# Editing a nanobody against a bacterial DUF3892 protein

The starting design is a 112-residue nanobody (VHH) set against a bacterial DUF3892 domain-containing protein. All structures and binding outcomes here are computed rather than measured.

Target: MAVRIICINKSEGYHENPHEAVSYYGWENEMTKERGRTDRVTMVKFMKEGGSAYVTDRFEKKVYCQVKKSSRGTEFLQTTSDGRLTNNLLELLECR

Starting binder: EVQLVESGGGLVQAGGSLRLSCVASGIIGGLNSMAWYRQPPGNERDWVATIIRSLIGYADSVKGRFTVSRDNAKNTLYLQMNSLEPEDTATYYCWDLERDIWGQGTLVTVSS

The predicted pose of the binder on its target:
Amino acid sequence: MAVRIICINKSEGYHENPHEAVSYYGWENEMTKERGRTDRVTMVKFMKEGGSAYVTDRFEKKVYCQVKKSSRGTEFLQTTSDGRLTNNLLELLECR
Amino acid sequence: EVQLVESGGGLVQAGGSLRLSCVASGIIGGLNSMAWYRQPPGNERDWVATIIRSLIGYADSVKGRFTVSRDNAKNTLYLQMNSLEPEDTATYYCWDLERDIWGQGTLVTVSS
């Protein structure tokens, strides 16, 4: 069961890795279109449990997420495309 | 064969609480993707809550009042309903999204 990430929330303050600033991910169930919002730690847990998450780019193509780890040991989601890390999650609007 | 059976419905005064259970039988592989829906009298089914592995989502109308949870050891999905309102009156159904199986429902009536 996959979810589409549709928005993020960022915490205040300085972050060496901008992905560490994401406190929440807003998601949409791909099957039912119902929505939720989940903190970073729980979202990482979902991914490690075999969950799948993606962002739709401006061409409606799915760009899937992976769990990544910063130099400080913080785990977060980051998109990949053609084997390379991308920043599609950071371009999303703030969840209302 | 997997079957879902809801229980815990009944008559409750506004402001009260109920806990619904959805017990799955014949399960192999756990209850990873589950949902609660409700059908008010004379209306269509409305989404209440969804749990997908560790992800949880709620309809705006129940957020902060209802809590979904799951006990995989017991193959049971729960819905804790607090601060009930007459508008919460409905038949409540559990749904296994991956197996596409619905329970038969349990009636909740909230009186003013």

Residues are numbered sequentially along each chain, not by an antibody scheme.

The binder's CDR2 supplies much of the interface. Its L55 rests among the target's V3, W27, T38, M43 and F46, and its I52 meets the target's M1 and N29. Between them, R53 and S54 engage the target helix carrying F46 and E49. In CDR3, W95 lies against the target's M31 and T32, and L97 against its M1. Framework residues Y37 and W47 meet the target's E34.

Each step edits the baseline, the best design so far.

## Step 1: R53Y

After R53Y, the binder is predicted to bind more loosely. Tyrosine keeps arginine's packing against the target's F46, E49 and G50 and adds G51, but drops the hydrogen bond to the E49 backbone. The binder's S54 also loses its bonds to the backbone of target T42 and F46, and its L97 leaves target M1. These losses may outweigh the added surface here, and the baseline stands.

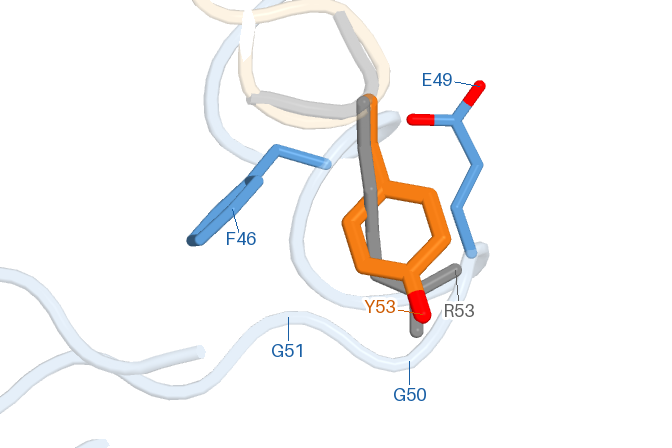
R53Y, with the old side chain gray, the new one orange, and target residues F46, E49, G50 and G51 blue. Here and below, any dashes link polar atoms that lie close in one sampled model; some don't hold up in repeat predictions, and the text doesn't count them.

## Step 2: G57S

Predicted binding with G57S worsens sharply. This CDR2 glycine only grazes the target's W27, R35 and G36, whereas serine rests against W27. That contact does not explain the loss, though the loop may need glycine's small size or backbone freedom. Glycine stays.

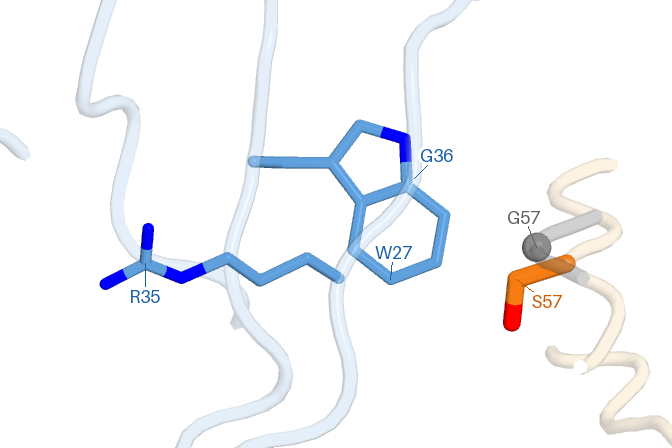
G57S beside target W27, R35 and G36.

## Step 3: L55M

When you put L55M into the binder, computed affinity falls steeply. Leucine fills a largely hydrophobic pocket between the target's strands and helix, while the methionine variant cannot be placed reliably. Methionine is also nonpolar, so leucine's branched shape probably matters. The edit is dropped.

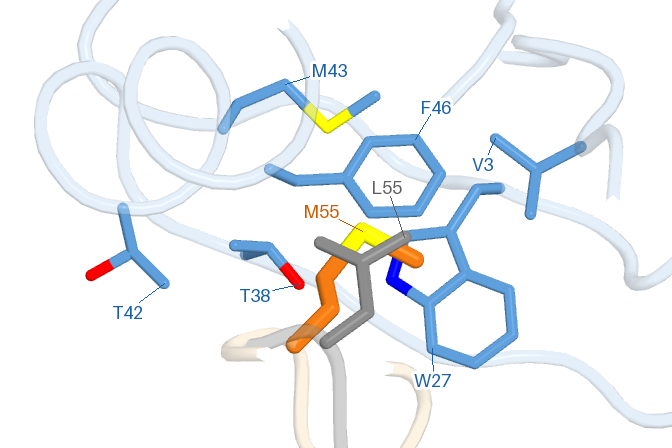
L55M among target V3, W27, T38, M43 and F46.

## Step 4: I52T

The model output for I52T is severely impaired binding. Isoleucine lies against the target's M1 and N29, and with threonine no dependable binding arrangement emerges. A smaller, more polar side chain plausibly gives up needed packing, so isoleucine remains.

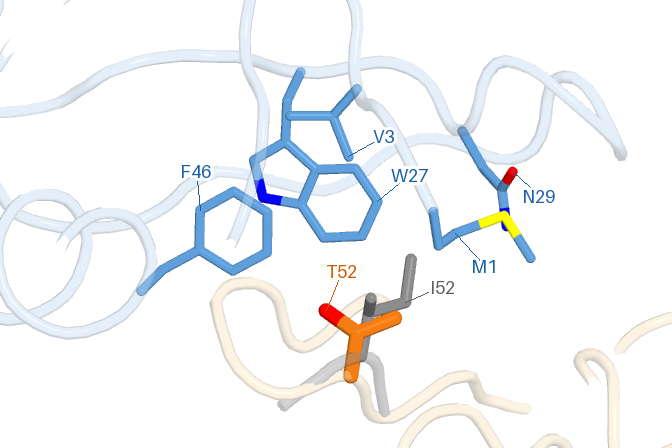
I52T laid onto the baseline's pose, near target M1, W27 and N29.

## Step 5: I56E

The predicted affinity of the I56E variant, set against the baseline, comes out ahead. This CDR2 position is peripheral: isoleucine skims the target's W27, G36 and T38, and glutamate skims W27, G36 and R37. A negative charge near that arginine may help, although no salt bridge appears. In CDR1, the binder's S33 also gains contact with target M1. I56E joins the baseline.

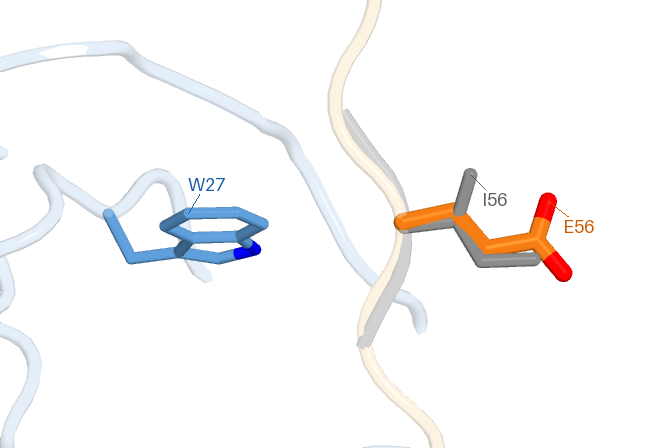
I56E near target W27.

## Step 6: L97K

The modeled complex suggests that L97K loosens binding. Leucine now touches the target's M1 and M31; lysine keeps M1 but trades M31 for a salt bridge with E34. The binder's W47 and T50 gain packing around target K33 to R35, while its I52 loses target N29, its W95 loses target M31, and its S54 loses the bond to target T42. The charge pair apparently cannot pay for this rearrangement, and the edit is dropped.

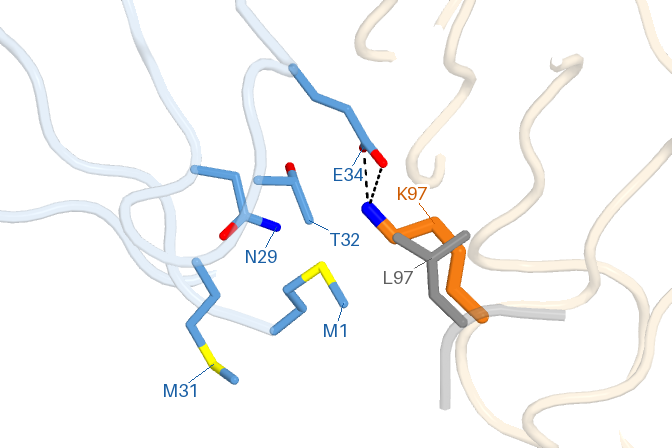
L97K with target M1, M31 and E34.

## Step 7: S33N

After S33N, the binder is expected to bind far more loosely. Serine and asparagine both touch the target's M1, so the contacts leave the drop unexplained. The baseline is unchanged.

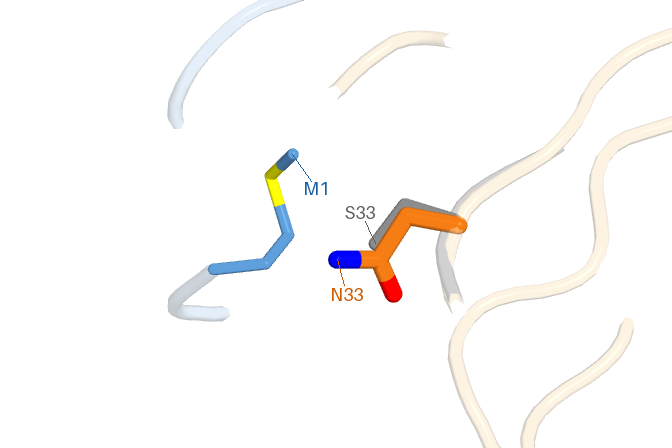
S33N beside target M1.

## Step 8: L97Q

Modeled binding with L97Q improves. Glutamine preserves leucine's contacts with the target's M1 and M31 and adds a hydrogen bond to N29. Its methylene groups can lie against the methionines while its neutral amide finds a polar partner, which likely explains the gain. The baseline becomes I56E/L97Q.

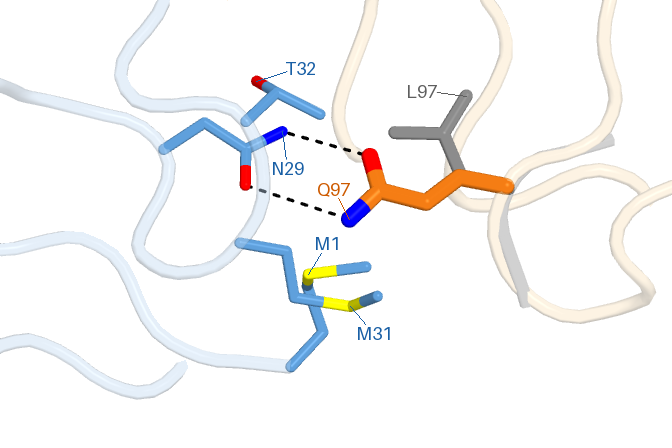
L97Q with target M1, N29 and M31.

## Step 9: L55H

When you put L55H into the binder, predicted affinity falls sharply. Leucine's fit against the target's V3, W27 and F46 gives way to a complex too uncertain to interpret. A polar ring probably suits this greasy pocket poorly. Leucine stays.

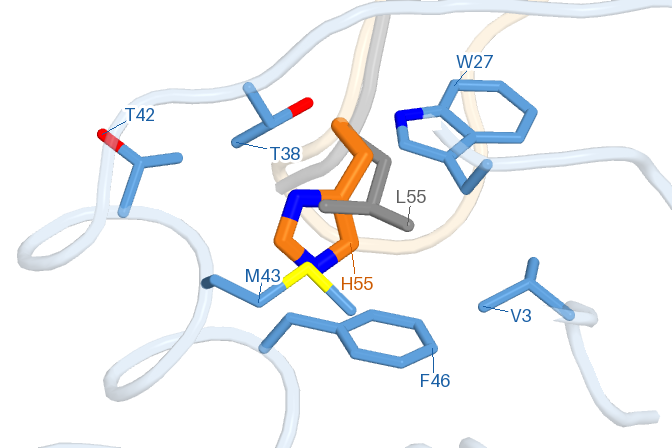
L55H laid onto the baseline's pose, among target V3, W27, M43 and F46.

## Step 10: Q97Y

For Q97Y, the model returns greatly impaired binding. Tyrosine touches the target's M1, M31 and T32 and hydrogen-bonds to E34 instead of N29. Losing the N29 bond may hurt, as may the ring's bulk. Glutamine is retained.

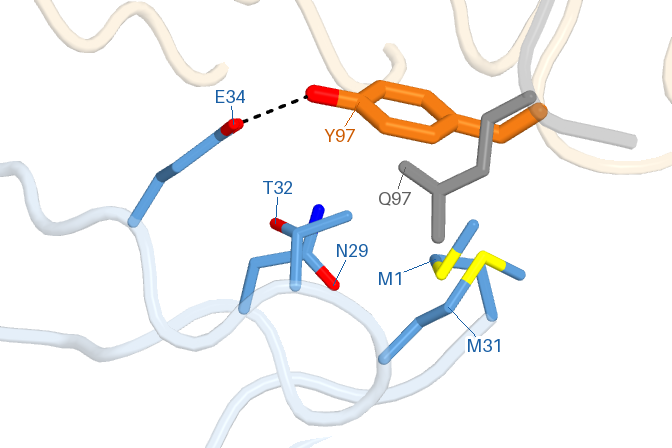
Q97Y with target M1, N29, M31, T32 and E34.

## Step 11: G57D

The computed affinity of the G57D variant comes out far behind the baseline's. Glycine sits lightly by the target's W27, R35 and G36, but the aspartate variant has no trustworthy placement. Together with G57S, this suggests that a side chain is poorly tolerated here. The edit is discarded.

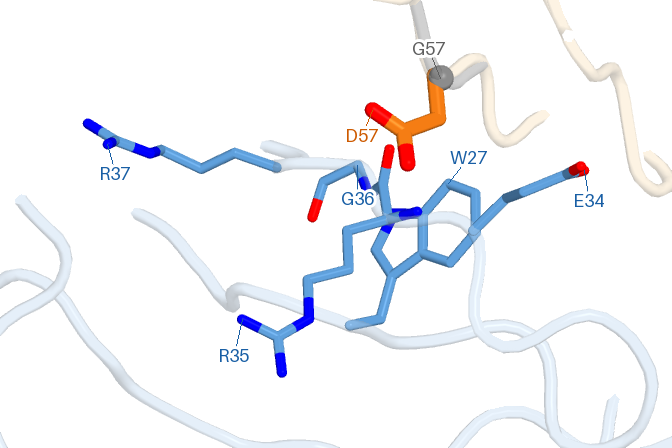
G57D laid onto the baseline's pose, near target W27, R35 and G36.

## Step 12: L55F

Modeling suggests that L55F greatly loosens binding. The variant finds no convincing position on the target, so its contacts cannot be compared with leucine's. Phenylalanine is hydrophobic but may be too large or too flat for the pocket. The baseline keeps leucine.

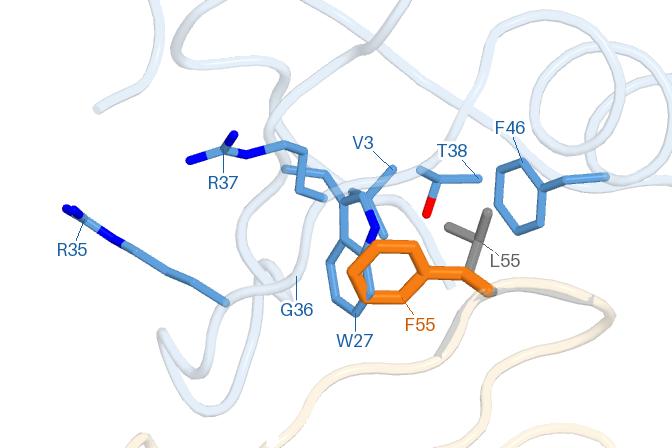
L55F laid onto the baseline's pose, among target V3, W27, T38 and F46.

## Step 13: S33D/Q97F

After S33D/Q97F, the binder is predicted to bind much more weakly. Aspartate touches the target's M1, as serine does. Phenylalanine keeps the target's M1 and M31 but cannot make glutamine's bond to N29, and the binder's R53 slips off target G50. Either edit could be responsible, and neither is kept.

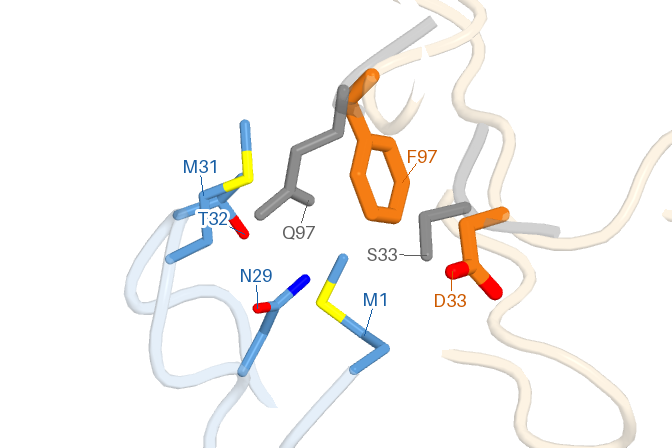
S33D/Q97F with target M1, N29 and M31.

## Step 14: R53T

Computed binding with R53T worsens greatly. Threonine hydrogen-bonds to the target's E49 but gives up arginine's packing across F46, E49 and G50. The binder's S54 also loses its bond to target T42 and the one from its own backbone to target E49. Threonine seems too short to cover this end of the helix, and the baseline stands.

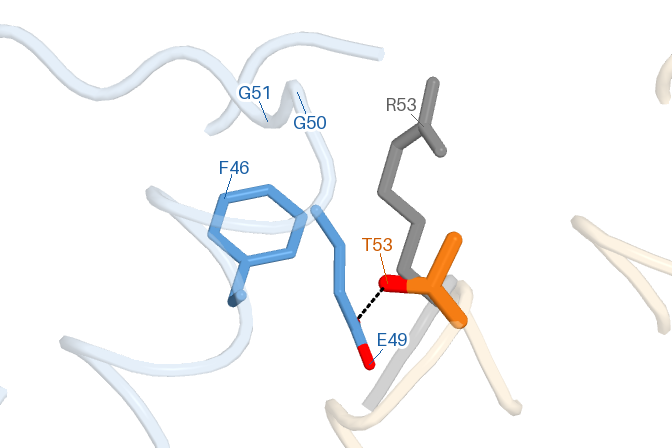
R53T facing target F46, E49, G50 and G51.

## Step 15: S33T/R53Y

When you put S33T/R53Y into the binder, predicted affinity rises. Threonine only brushes the target's M1, where serine rested against it. Tyrosine behaves as in step 1: it adds target G51 and gives up the bond to the E49 backbone, while the binder's S54 loses its bonds to target T42 and F46.

These contacts do not explain why the outcome differs from step 1. S33T has no step of its own, and the baseline has since gained I56E/L97Q, so neither new edit can take the credit alone. Both are carried forward.

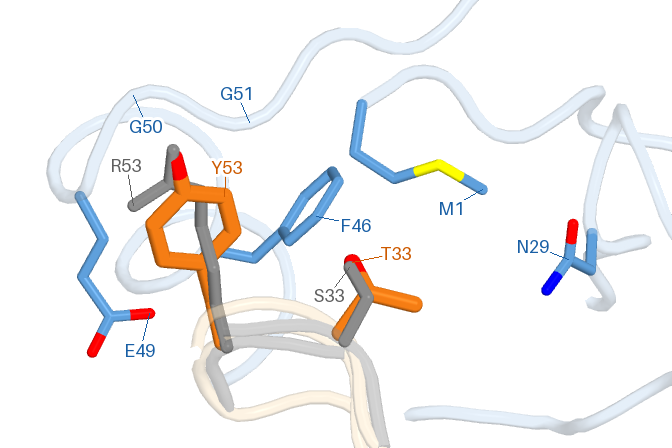
S33T/R53Y with target M1, F46, E49, G50 and G51.

## Step 16: Q97L

The model output for Q97L is strongly impaired binding. Leucine keeps the contact with target M31 but loses the hydrogen bond to N29, while the binder's T33 settles against target M1. This reversal of step 8 supports the inference that the N29 bond matters. Glutamine stays.

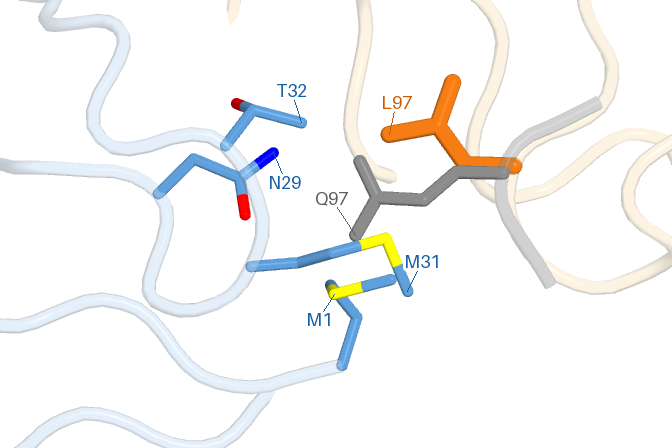
Q97L with target M1, N29 and M31.

## The resulting design

The best design is the one from step 15, carrying S33T/R53Y/I56E/L97Q. It is predicted to bind far better than the starting design, and its interface is modeled with confidence.

Final binder: EVQLVESGGGLVQAGGSLRLSCVASGIIGGLNTMAWYRQPPGNERDWVATIIYSLEGYADSVKGRFTVSRDNAKNTLYLQMNSLEPEDTATYYCWDQERDIWGQGTLVTVSS

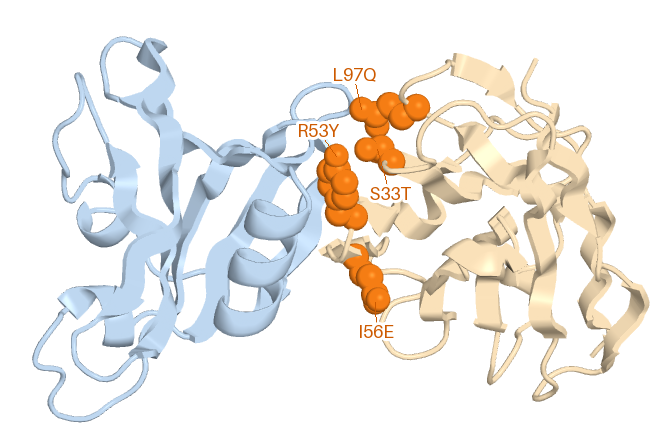
The final complex, with the target pale blue, the binder pale orange, and the side chains changed from the start as orange spheres.

## What this target wants from a binder

The predictions favor a closely fitted hydrophobic core in CDR2. Keep leucine at binder position 55, in the target pocket formed by V3, W27, T38, M43 and F46; methionine, histidine and phenylalanine all fare much worse. Keep isoleucine rather than threonine at binder position 52, and glycine rather than serine or aspartate at 57.

At binder position 97, they favor glutamine, which touches target M31 while hydrogen-bonding to N29. Avoid leucine, which lacks that bond, and lysine or tyrosine, which reach for target E34 instead.

Binder position 53 appears to need a side chain large enough to cover target F46, E49 and G50. Tyrosine is favored there alongside T33, E56 and Q97, but not as a lone edit to the starting design. At the binder's periphery, the predictions prefer glutamate to isoleucine at 56 and accept serine or threonine at 33, while disfavoring asparagine.

The binder's Y37 and W47 against target E34, its S54 against target K45 and E49, and its W95 against target M31 and T32 complete the modeled interface. None was edited, so their preferences remain untested.